User: The target is a DUF3240 family protein from Pseudomonadota.

Target sequence: MPAPDTCLNLVMPSALAGDVVDLLLDHAELQISFASFPVSAHGADVALVDPSEHVSGQASRIQIQLLLRREDADTVLGHLKAQLPNPKVFYWSMPILSSGRLG

Starting antibody Fv, numbered sequentially along each chain: VH: QVQLLESGGKLVKPGGSLRLSCAASGFTFSDSAMIWIRQAPGKGLEWISYIIASGETTIYADSLMGRFTISRDNAKNSLYLQMNSLRTEDTAVYYCARIMQYFDESLGAFRIIEHWGQGTLVTVSS VL: DIVMTQSPLSLPVTPGEPASISCRSSQSLLLSNGNNLLEWYLQKPGQSPQLLIYLGSNRASGVPDRFSGSGSGTDFTLKISRVEAEDAGVYYCMQTLKRPFTFGGGTKVEIK

Computed backbone of the complex, before any changes:
Amino acid sequence: MPAPDTCLNLVMPSALAGDVVDLLLDHAELQISFASFPVSAHGADVALVDPSEHVSGQASRIQIQLLLRREDADTVLGHLKAQLPNPKVFYWSMPILSSGRLG
Amino acid sequence: QVQLLESGGKLVKPGGSLRLSCAASGFTFSDSAMIWIRQAPGKGLEWISYIIASGETTIYADSLMGRFTISRDNAKNSLYLQMNSLRTEDTAVYYCARIMQYFDESLGAFRIIEHWGQGTLVTVSS
Amino acid sequence: DIVMTQSPLSLPVTPGEPASISCRSSQSLLLSNGNNLLEWYLQKPGQSPQLLIYLGSNRASGVPDRFSGSGSGTDFTLKISRVEAEDAGVYYCMQTLKRPFTFGGGTKVEIK
Repeated sequence: MPAPDTCLNLVMPSALAGDVVDLLLDHAELQISFASFPVSAHGADVALVDPSEHVSGQASRIQIQLLLRREDADTVLGHLKAQLPNPKVFYWSMPILSSGRLG
Repeated sequence: QVQLLESGGKLVKPGGSLRLSCAASGFTFSDSAMIWIRQAPGKGLEWISYIIASGETTIYADSLMGRFTISRDNAKNSLYLQMNSLRTEDTAVYYCARIMQYFDESLGAFRIIEHWGQGTLVTVSS
Repeated sequence: DIVMTQSPLSLPVTPGEPASISCRSSQSLLLSNGNNLLEWYLQKPGQSPQLLIYLGSNRASGVPDRFSGSGSGTDFTLKISRVEAEDAGVYYCMQTLKRPFTFGGGTKVEIK
């Protein structure tokens, strides 16, 4: 497998994380590896969806990171946009300078 | 404890329509994808439809496309199956089931179907 | 659709003896992380199915250690090391790699 050159990030409300993972699992042939972790989102542009978030000003979110070749990242993102066109899912991608295992 | 209770199964004539319901309790319904599975008398299990937790994406077995519609009402913790143009081949016990998703450092992300309802019998006969 | 094929269709077993059930998929169920997206279920008479094995080889909570799953890719086996009377029923394999999720045709285990 060629080394990944792109990190695709997805951030969504916890309620959508399962839907996003289901759609990522549709790409088993791409042998996608990803990490998932909770994040707290802050700021004026963050949609707050329950009363505890309105009091605290924080949004409970899940971030998913995918390390892919750029072509595969474009394919995955295209599939997500087609199957789950939901503005609550935010994405960005960035180049990977290098990657590997230390041993 | 997780409970899934199907209802609405009855005898209907070919060409008829029927709506099945599945009442969910014991978990956060809006966080789970749901599935309908059927079993014809004396036969094996057949997947028929799938709906993601938000309800935005639905998928059907090819043989049933156009006749059945899966839906959910997350405010009422309820899953539905609308069946139209029923045929004798649709005679079966219909189960609803919960899709569990897991994130595990060593096993990765995966799905299982762990919780099934008791089933509701639909009979399509003249 | 991924076709799941089970054998045998019927398996009469004397209590205390081993049993072995085969499942074959039309496509590999193996992910790049080494997991196989295959589950095993037991449906006892008059009951809904219950999960026995997930990811090809992991026992679900409360499942006795006499049940074991093995295999990878397209060929999978469920073994019962010593069959008990309560193990009677129909066993199904199922893939969760691609929707629609599909089941094997079932193996009826009968206790003699």

Advisor: All the structures and outcomes discussed here are predicted by models, and none has been checked by experiment.

User: The first step changes VH serine 30 to tyrosine, alanine 33 to proline, threonine 57 to serine and arginine 111 to histidine. What happens?

Advisor: The variant scores below the starting design, which remains the parent. These edits span all three VH binding loops, but neither design has a reliable placement on the target, so contacts cannot explain the drop.

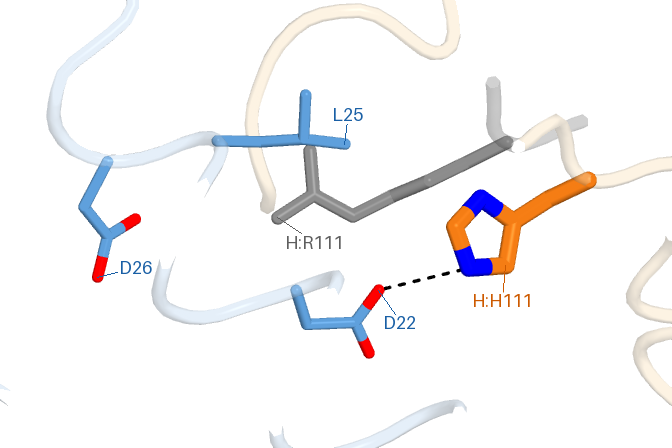
VH arginine 111 to histidine with target Asp22, Leu25 and Asp26, showing the old side chain in gray, the new one in orange and target residues in blue. Here and below, any dashes link polar atoms that lie close in one sampled model; the text counts only contacts that most of the models share.

User: What about VH arginine 111 to glutamine alone?

Advisor: The predicted effect is negative. Glutamine keeps a polar tip but removes a positive charge from CDR-H3. That charge may matter, although the binding mode is too uncertain to identify a partner.

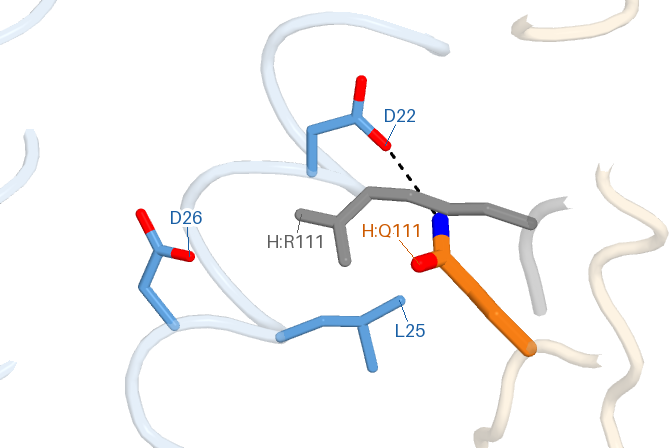
VH arginine 111 to glutamine, with target Asp22, Leu25 and Asp26.

User: And VH tyrosine 50 to alanine, serine 54 to isoleucine and phenylalanine 103 to proline, with VL serine 32 to glycine?

Advisor: Together they are computed to be unfavorable. Two aromatic rings disappear, and proline and glycine alter backbone flexibility, but no dependable complex shows which change matters.

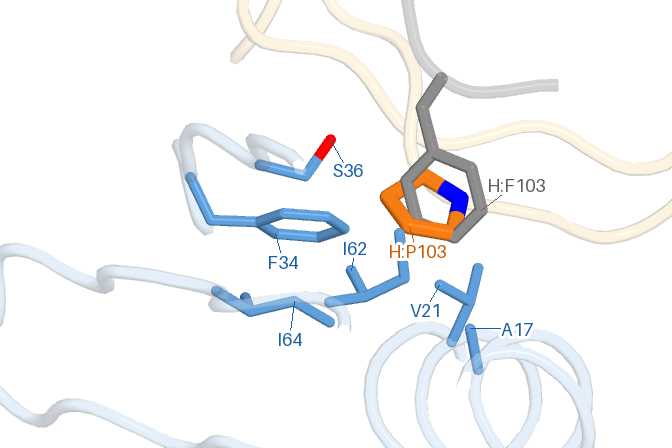
VH phenylalanine 103 to proline, with target Val21, Phe34 and Ile64, the old binder overlaid on the new pose.

User: How does VL serine 32 to threonine fare?

Advisor: It is predicted to be neutral, so the parent stays. This CDR-L1 edit keeps the hydroxyl and adds a methyl group, leaving the placement unresolved.

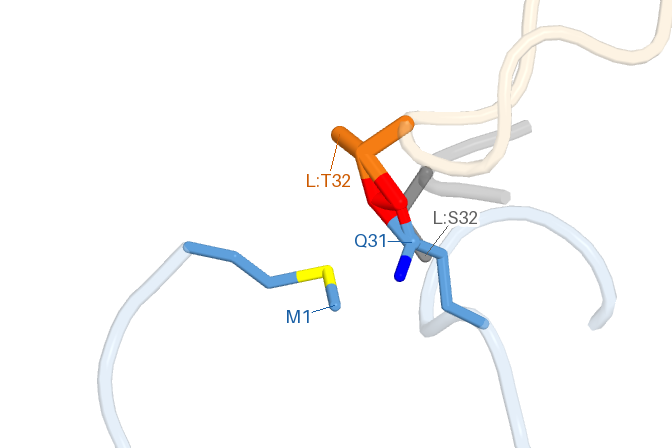
VL serine 32 to threonine, with target Met1 and Gln31, the old binder overlaid on the new pose.

User: Next come VH isoleucine 52 to threonine, serine 54 to arginine and alanine 109 to leucine, plus VL serine 32 to aspartate.

Advisor: This set is predicted to impair binding. It makes CDR-H2 more polar, enlarges a CDR-H3 side chain and adds an acid to CDR-L1, without yielding trustworthy contacts.

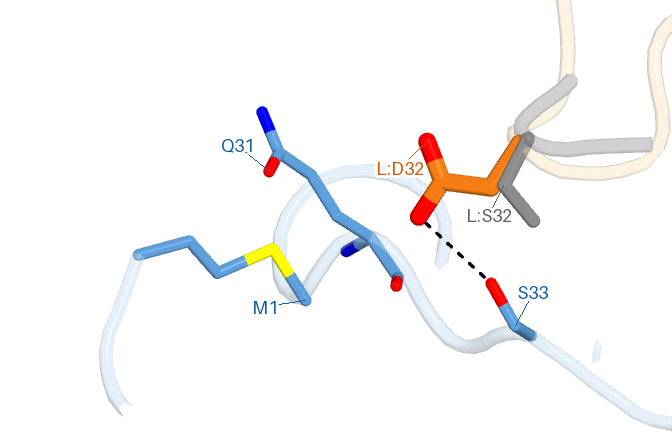
VL serine 32 to aspartate, with target Met1, Gln31 and Ser33, the old binder overlaid on the new pose.

User: What of VH serine 54 to glutamine, glutamine 101 to leucine and arginine 111 to leucine, with VL arginine 99 to isoleucine?

Advisor: The combination is predicted to be deleterious. The two CDR3 loops each trade a positive charge for a hydrophobic group, though the unsettled model cannot tie the loss to either.

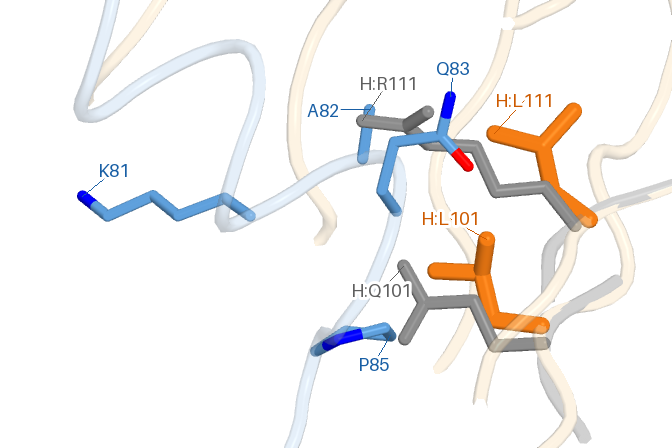
VH arginine 111 to leucine and glutamine 101 to leucine, with target Lys81, Ala82, Gln83 and Pro85, the old binder overlaid on the new pose.

User: What does VH tyrosine 50 to glutamate do?

Advisor: It scores below the parent. An aromatic ring in CDR-H2 gives way to an acid, so lost bulk or added charge could be responsible. The docking is too doubtful to distinguish them.

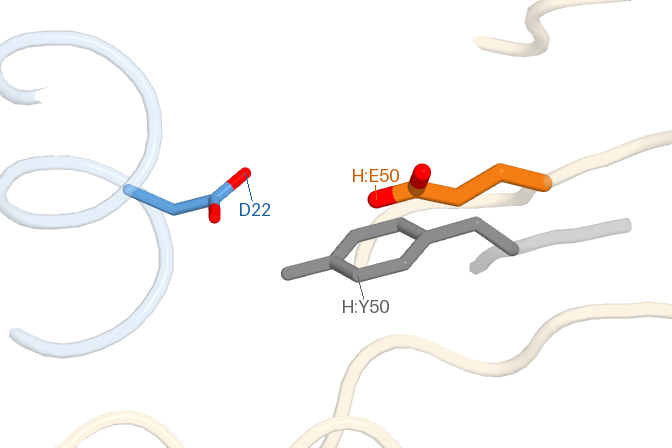
VH tyrosine 50 to glutamate, with target Asp22.

User: Suppose the edits are VH aspartate 31 to phenylalanine, tyrosine 50 to phenylalanine and phenylalanine 103 to leucine, with VL leucine 97 to glycine.

Advisor: The variant scores about level with the parent and is not adopted. With no defined interface, this could reflect either tolerated edits or opposing effects.

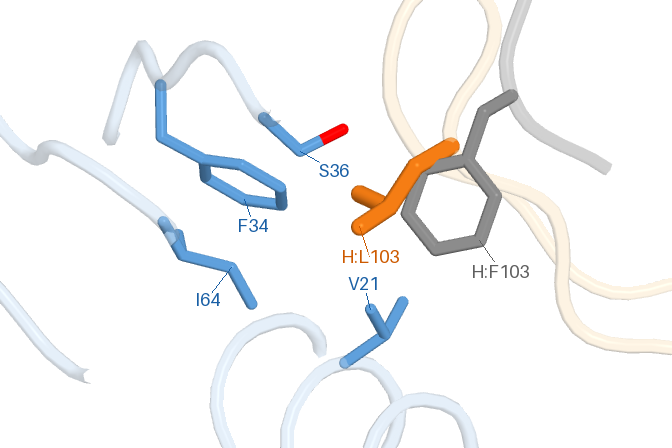
VH phenylalanine 103 to leucine, with target Val21, Phe34, Ser36 and Ile64.

User: And VH tyrosine 50 to phenylalanine, glutamate 56 to isoleucine and arginine 111 to asparagine, alongside VL arginine 99 to lysine?

Advisor: These are computed to be unfavorable. VL position 99 keeps its charge while VH positions 56 and 111 lose theirs, but there are still no credible contacts to compare.

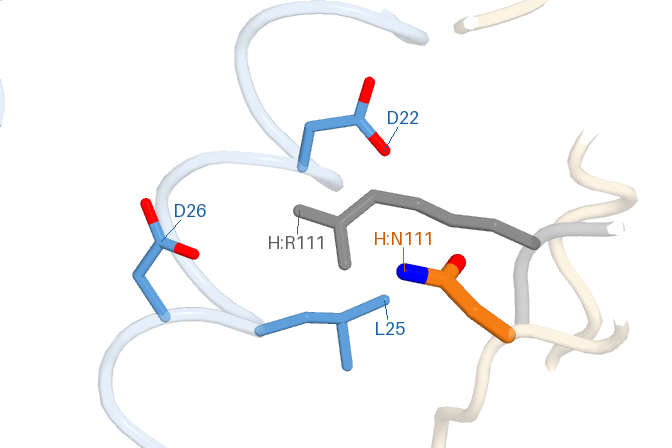
VH arginine 111 to asparagine, with target Asp22, Leu25 and Asp26.

User: How about VH alanine 53 to aspartate and arginine 111 to lysine, with VL leucine 31 to arginine and leucine 97 to glycine?

Advisor: The predicted effect is negative, and the starting design remains the parent. Lysine preserves the charge at VH position 111, but three accompanying edits and an uncertain orientation prevent a fair comparison with arginine.

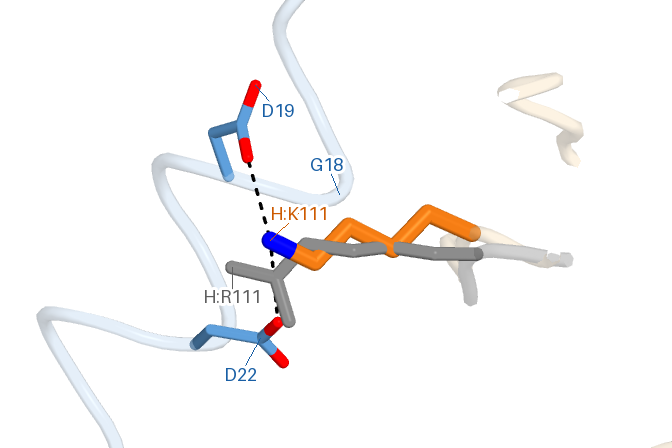
VH arginine 111 to lysine, with target Gly18, Asp19 and Asp22, the old binder overlaid on the new pose.

User: What follows from VH tyrosine 50 to arginine, alanine 53 to glutamine and phenylalanine 103 to methionine, plus VL leucine 97 to methionine?

Advisor: This set is predicted to improve binding greatly and becomes the parent. The antibody now settles into a well-defined position. In CDR-H2, VH Arg50 forms a salt bridge with target Asp26, while VH Gln53 lies against target Gly18 and Asp19 and hydrogen-bonds to the Gly18 backbone. Glycine has no side chain, which probably makes that backbone easier to reach.

VH Met103 in CDR-H3 meets the hydrophobic target residues Val21 and Phe34, and VL Met97 in CDR-L3 rests against target Ala28 and Glu29. These pairings make chemical sense, but no single edit can take the credit.

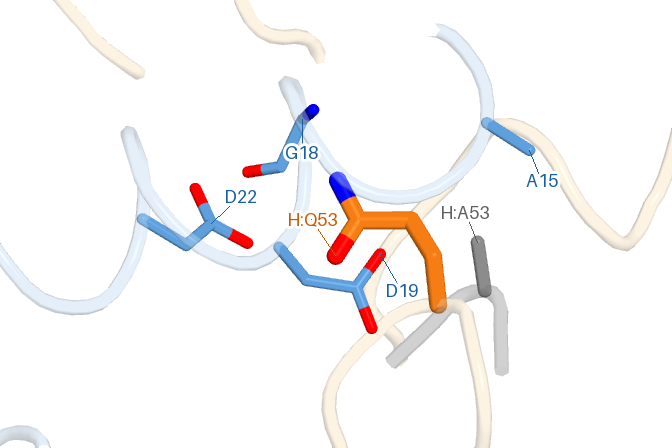
VH alanine 53 to glutamine, with target Ala15, Gly18, Asp19 and Asp22.

User: From that parent, what about VH arginine 50 to leucine, glutamate 56 to asparagine, threonine 57 to histidine and glutamine 101 to isoleucine?

Advisor: The variant scores below the parent. VH Leu50 loses the salt bridge to target Asp26 and finds no lasting contact. VH Asn56 only grazes target Leu84, whereas glutamate pressed against it and hydrogen-bonded to target Asn86, despite sitting near the like charge of Asp19. VH His57 still bonds to target Gln83 but loses Leu23. VH Ile101 contacts target Asp22 and Leu25 rather than Gly18 and Val21, and cannot make glutamine's hydrogen bonds to Gly18 and Asp22.

Elsewhere, VH Arg111 loses its bond to the target Leu25 backbone. New links from VH Gln53 to target Asp19 and from VL Arg99 to target Asp22 apparently do not compensate.

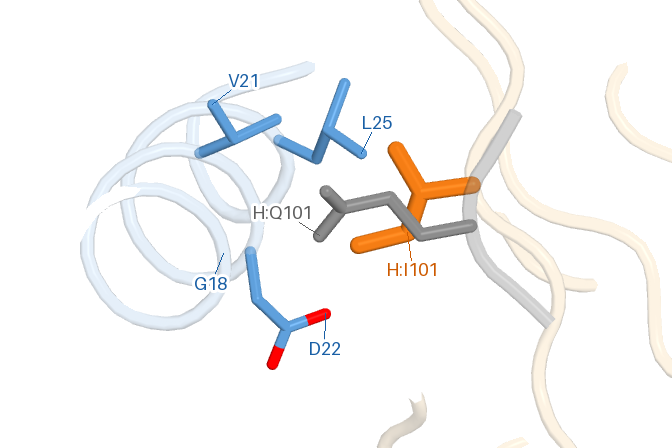
VH glutamine 101 to isoleucine, with target Gly18, Val21, Asp22 and Leu25.

User: And VH alanine 33 to valine, with VL leucine 31 to valine, serine 32 to proline and arginine 99 to phenylalanine?

Advisor: The group is predicted to be deleterious. VH Val33 makes fuller contact with target Asp22, and VL Val31 keeps the contact with target Ala28. However, VL Pro32 merely leans on target Glu29 and Gln31, where serine hydrogen-bonded to Gln31 through both backbone and side chain. VL Phe99 only brushes target Asp26, the arginine's salt-bridge partner. The lost polar interactions plausibly outweigh the added packing.

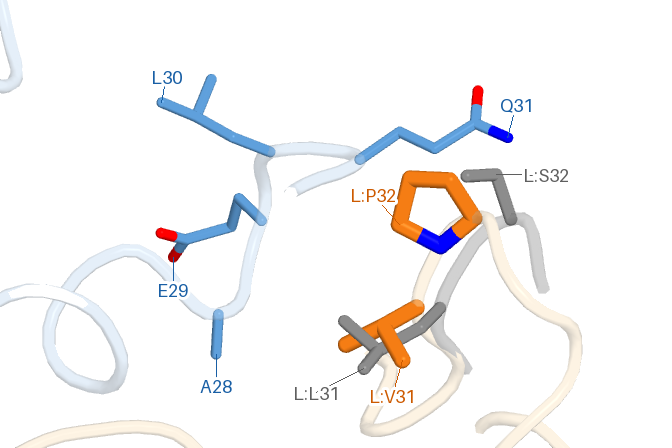
VL serine 32 to proline and leucine 31 to valine, with target Ala28, Glu29, Leu30 and Gln31, the old binder overlaid on the new pose.

User: What happens with VH alanine 33, glutamine 53 and threonine 57 each to asparagine, and VL methionine 97 to histidine?

Advisor: They are computed to be strongly unfavorable, and the complex is no longer reliably defined. In the parent, VH Ala33 just reaches target Asp22, VH Gln53 bonds to the target Gly18 backbone, and VH Thr57 bonds to the target Gln83 backbone. VL Met97 covers target Ala28 and Glu29. Asparagine may be too short at VH position 53, or histidine too rigid at VL position 97, but neither idea is tested alone.

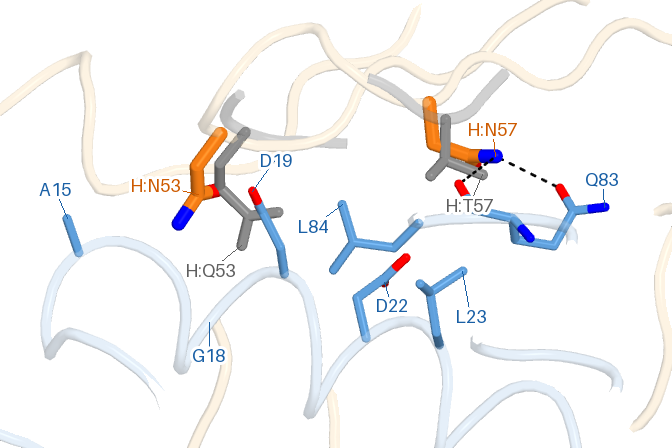
VH glutamine 53 to asparagine and threonine 57 to asparagine, with target Gly18, Asp19, Leu23 and Gln83.

User: How about VH arginine 50 to histidine, threonine 57 to lysine and arginine 111 to phenylalanine, with VL methionine 97 to serine?

Advisor: The predicted effect is strongly negative, and the placement again becomes uncertain. The parent's VH Arg111 forms salt bridges with target Asp22 and Asp26, and both lies against Asp22 and Leu25 and bonds to their backbones. Phenylalanine offers neither the charge nor the hydrogen-bond donors. Removing VH Arg50 takes away another partner of target Asp26, so the acidic patch is probably left poorly matched. The other two edits may contribute too.

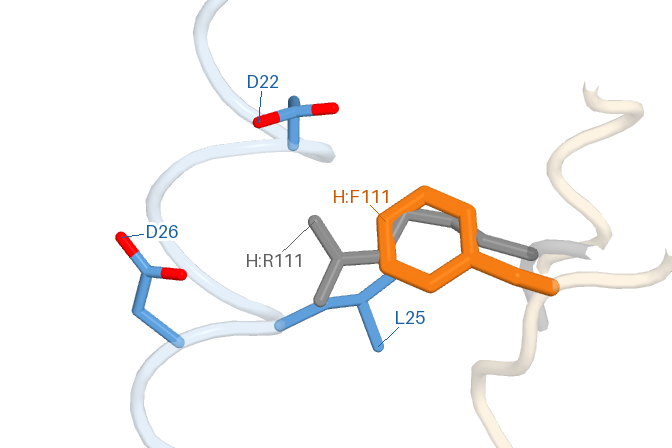
VH arginine 111 to phenylalanine, with target Asp22, Leu25 and Asp26.

User: What does VH isoleucine 52 to methionine do?

Advisor: It scores far above the parent and replaces it. Isoleucine contacts only target Asp19, whereas methionine extends across Asp19, Asp22 and Leu23. VL Arg99 also gains a hydrogen bond to target Gln83. The gain belongs to this one CDR-H2 edit, probably because a longer, unbranched side chain fits along the target helix and reaches its hydrophobic leucine.

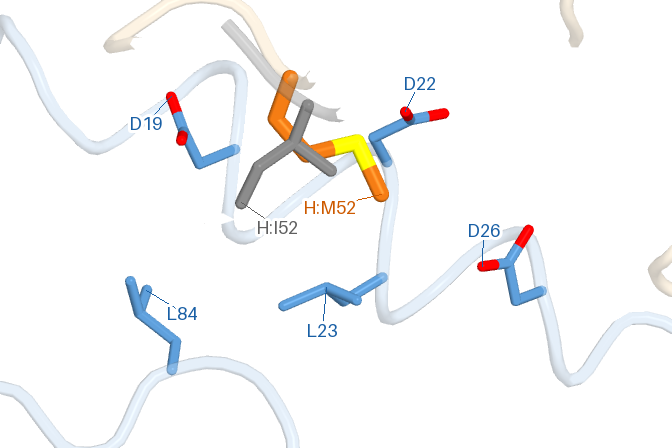
VH isoleucine 52 to methionine, with target Asp19, Asp22, Leu23, Asp26 and Leu84.

User: And VH arginine 50 to tyrosine, threonine 57 to valine, glutamine 101 to glutamate and methionine 103 to phenylalanine?

Advisor: The set is predicted to be beneficial and is carried forward. VH Tyr50 rests against target Asp22 and hydrogen-bonds to it, replacing salt bridges that by now reach both Asp22 and Asp26. VH Val57 trades a bond to the target Gln83 backbone for hydrophobic contact with Leu84. VH Phe103 retains target Val21 and Phe34 and adds Leu25. VH Glu101 gives up target Gly18 and Val21 for Asp22 and Leu25, bringing two negative charges close together.

Elsewhere, backbone hydrogen bonds form from VH Gln53 to target Asp19 and from VH Ala109 to target Gln31. VH Gln53 loses its bond to target Gly18, VH Arg111 its bond to target Leu25, and VH Ala109 its contact with target Phe34. Better hydrophobic packing may outweigh these costs, but the edits cannot be separated.

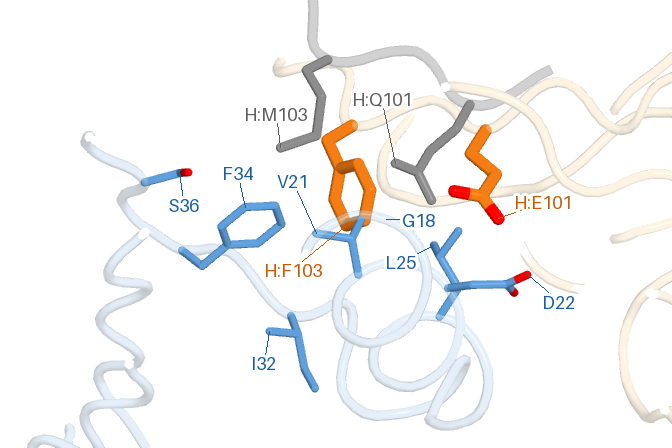
VH glutamine 101 to glutamate and methionine 103 to phenylalanine, with target Val21, Asp22, Leu25 and Phe34.

User: Which design is best overall?

Advisor: This latest one, which scores far above the start and has a confidently predicted interface. It carries VH Met52, Gln53, Val57 and Glu101 and VL Met97, while VH positions 50 and 103 are back to their original residues.

Its sequence is: VH: QVQLLESGGKLVKPGGSLRLSCAASGFTFSDSAMIWIRQAPGKGLEWISYIMQSGEVTIYADSLMGRFTISRDNAKNSLYLQMNSLRTEDTAVYYCARIMEYFDESLGAFRIIEHWGQGTLVTVSS VL: DIVMTQSPLSLPVTPGEPASISCRSSQSLLLSNGNNLLEWYLQKPGQSPQLLIYLGSNRASGVPDRFSGSGSGTDFTLKISRVEAEDAGVYYCMQTMKRPFTFGGGTKVEIK

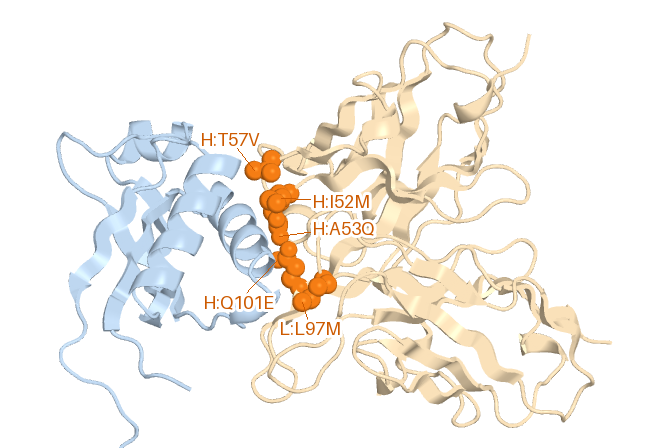
The whole final complex, with the target in pale blue, the binder in pale orange and side chains that differ from the start as orange spheres.

User: What does this target want from a binder?

Advisor: The predictions favor charged and hydrogen-bonding partners for its acidic helix. VH Arg111 pairs with target Asp22 and Asp26, and VL Arg99 with Asp26. VH Tyr50 bonds to target Asp22, and VH Gln53 and Ser54 to Asp19. At the edges, VH Glu56 bonds to target Asn86, and VH Ala109 and VL Asn33 to target Gln31.

They also favor hydrophobic side chains with enough reach. The clearest case is methionine at VH position 52, extending to target Leu23. With support only from combined edits, VH Phe103 suits target Val21, Leu25 and Phe34, VH Val57 suits Leu84, and VL Met97 and Leu31 cover Ala28.

They argue against replacing VH Arg111 or VL Arg99, since every variant that does so scores below its parent, though mostly alongside other edits. Glutamate at VH position 50 is also disfavored, and trading hydrogen-bond donors for nonpolar groups beside the target's aspartates looks risky. VH Glu101 near target Asp22 may simply be tolerated, so it is no reason to add more acid there.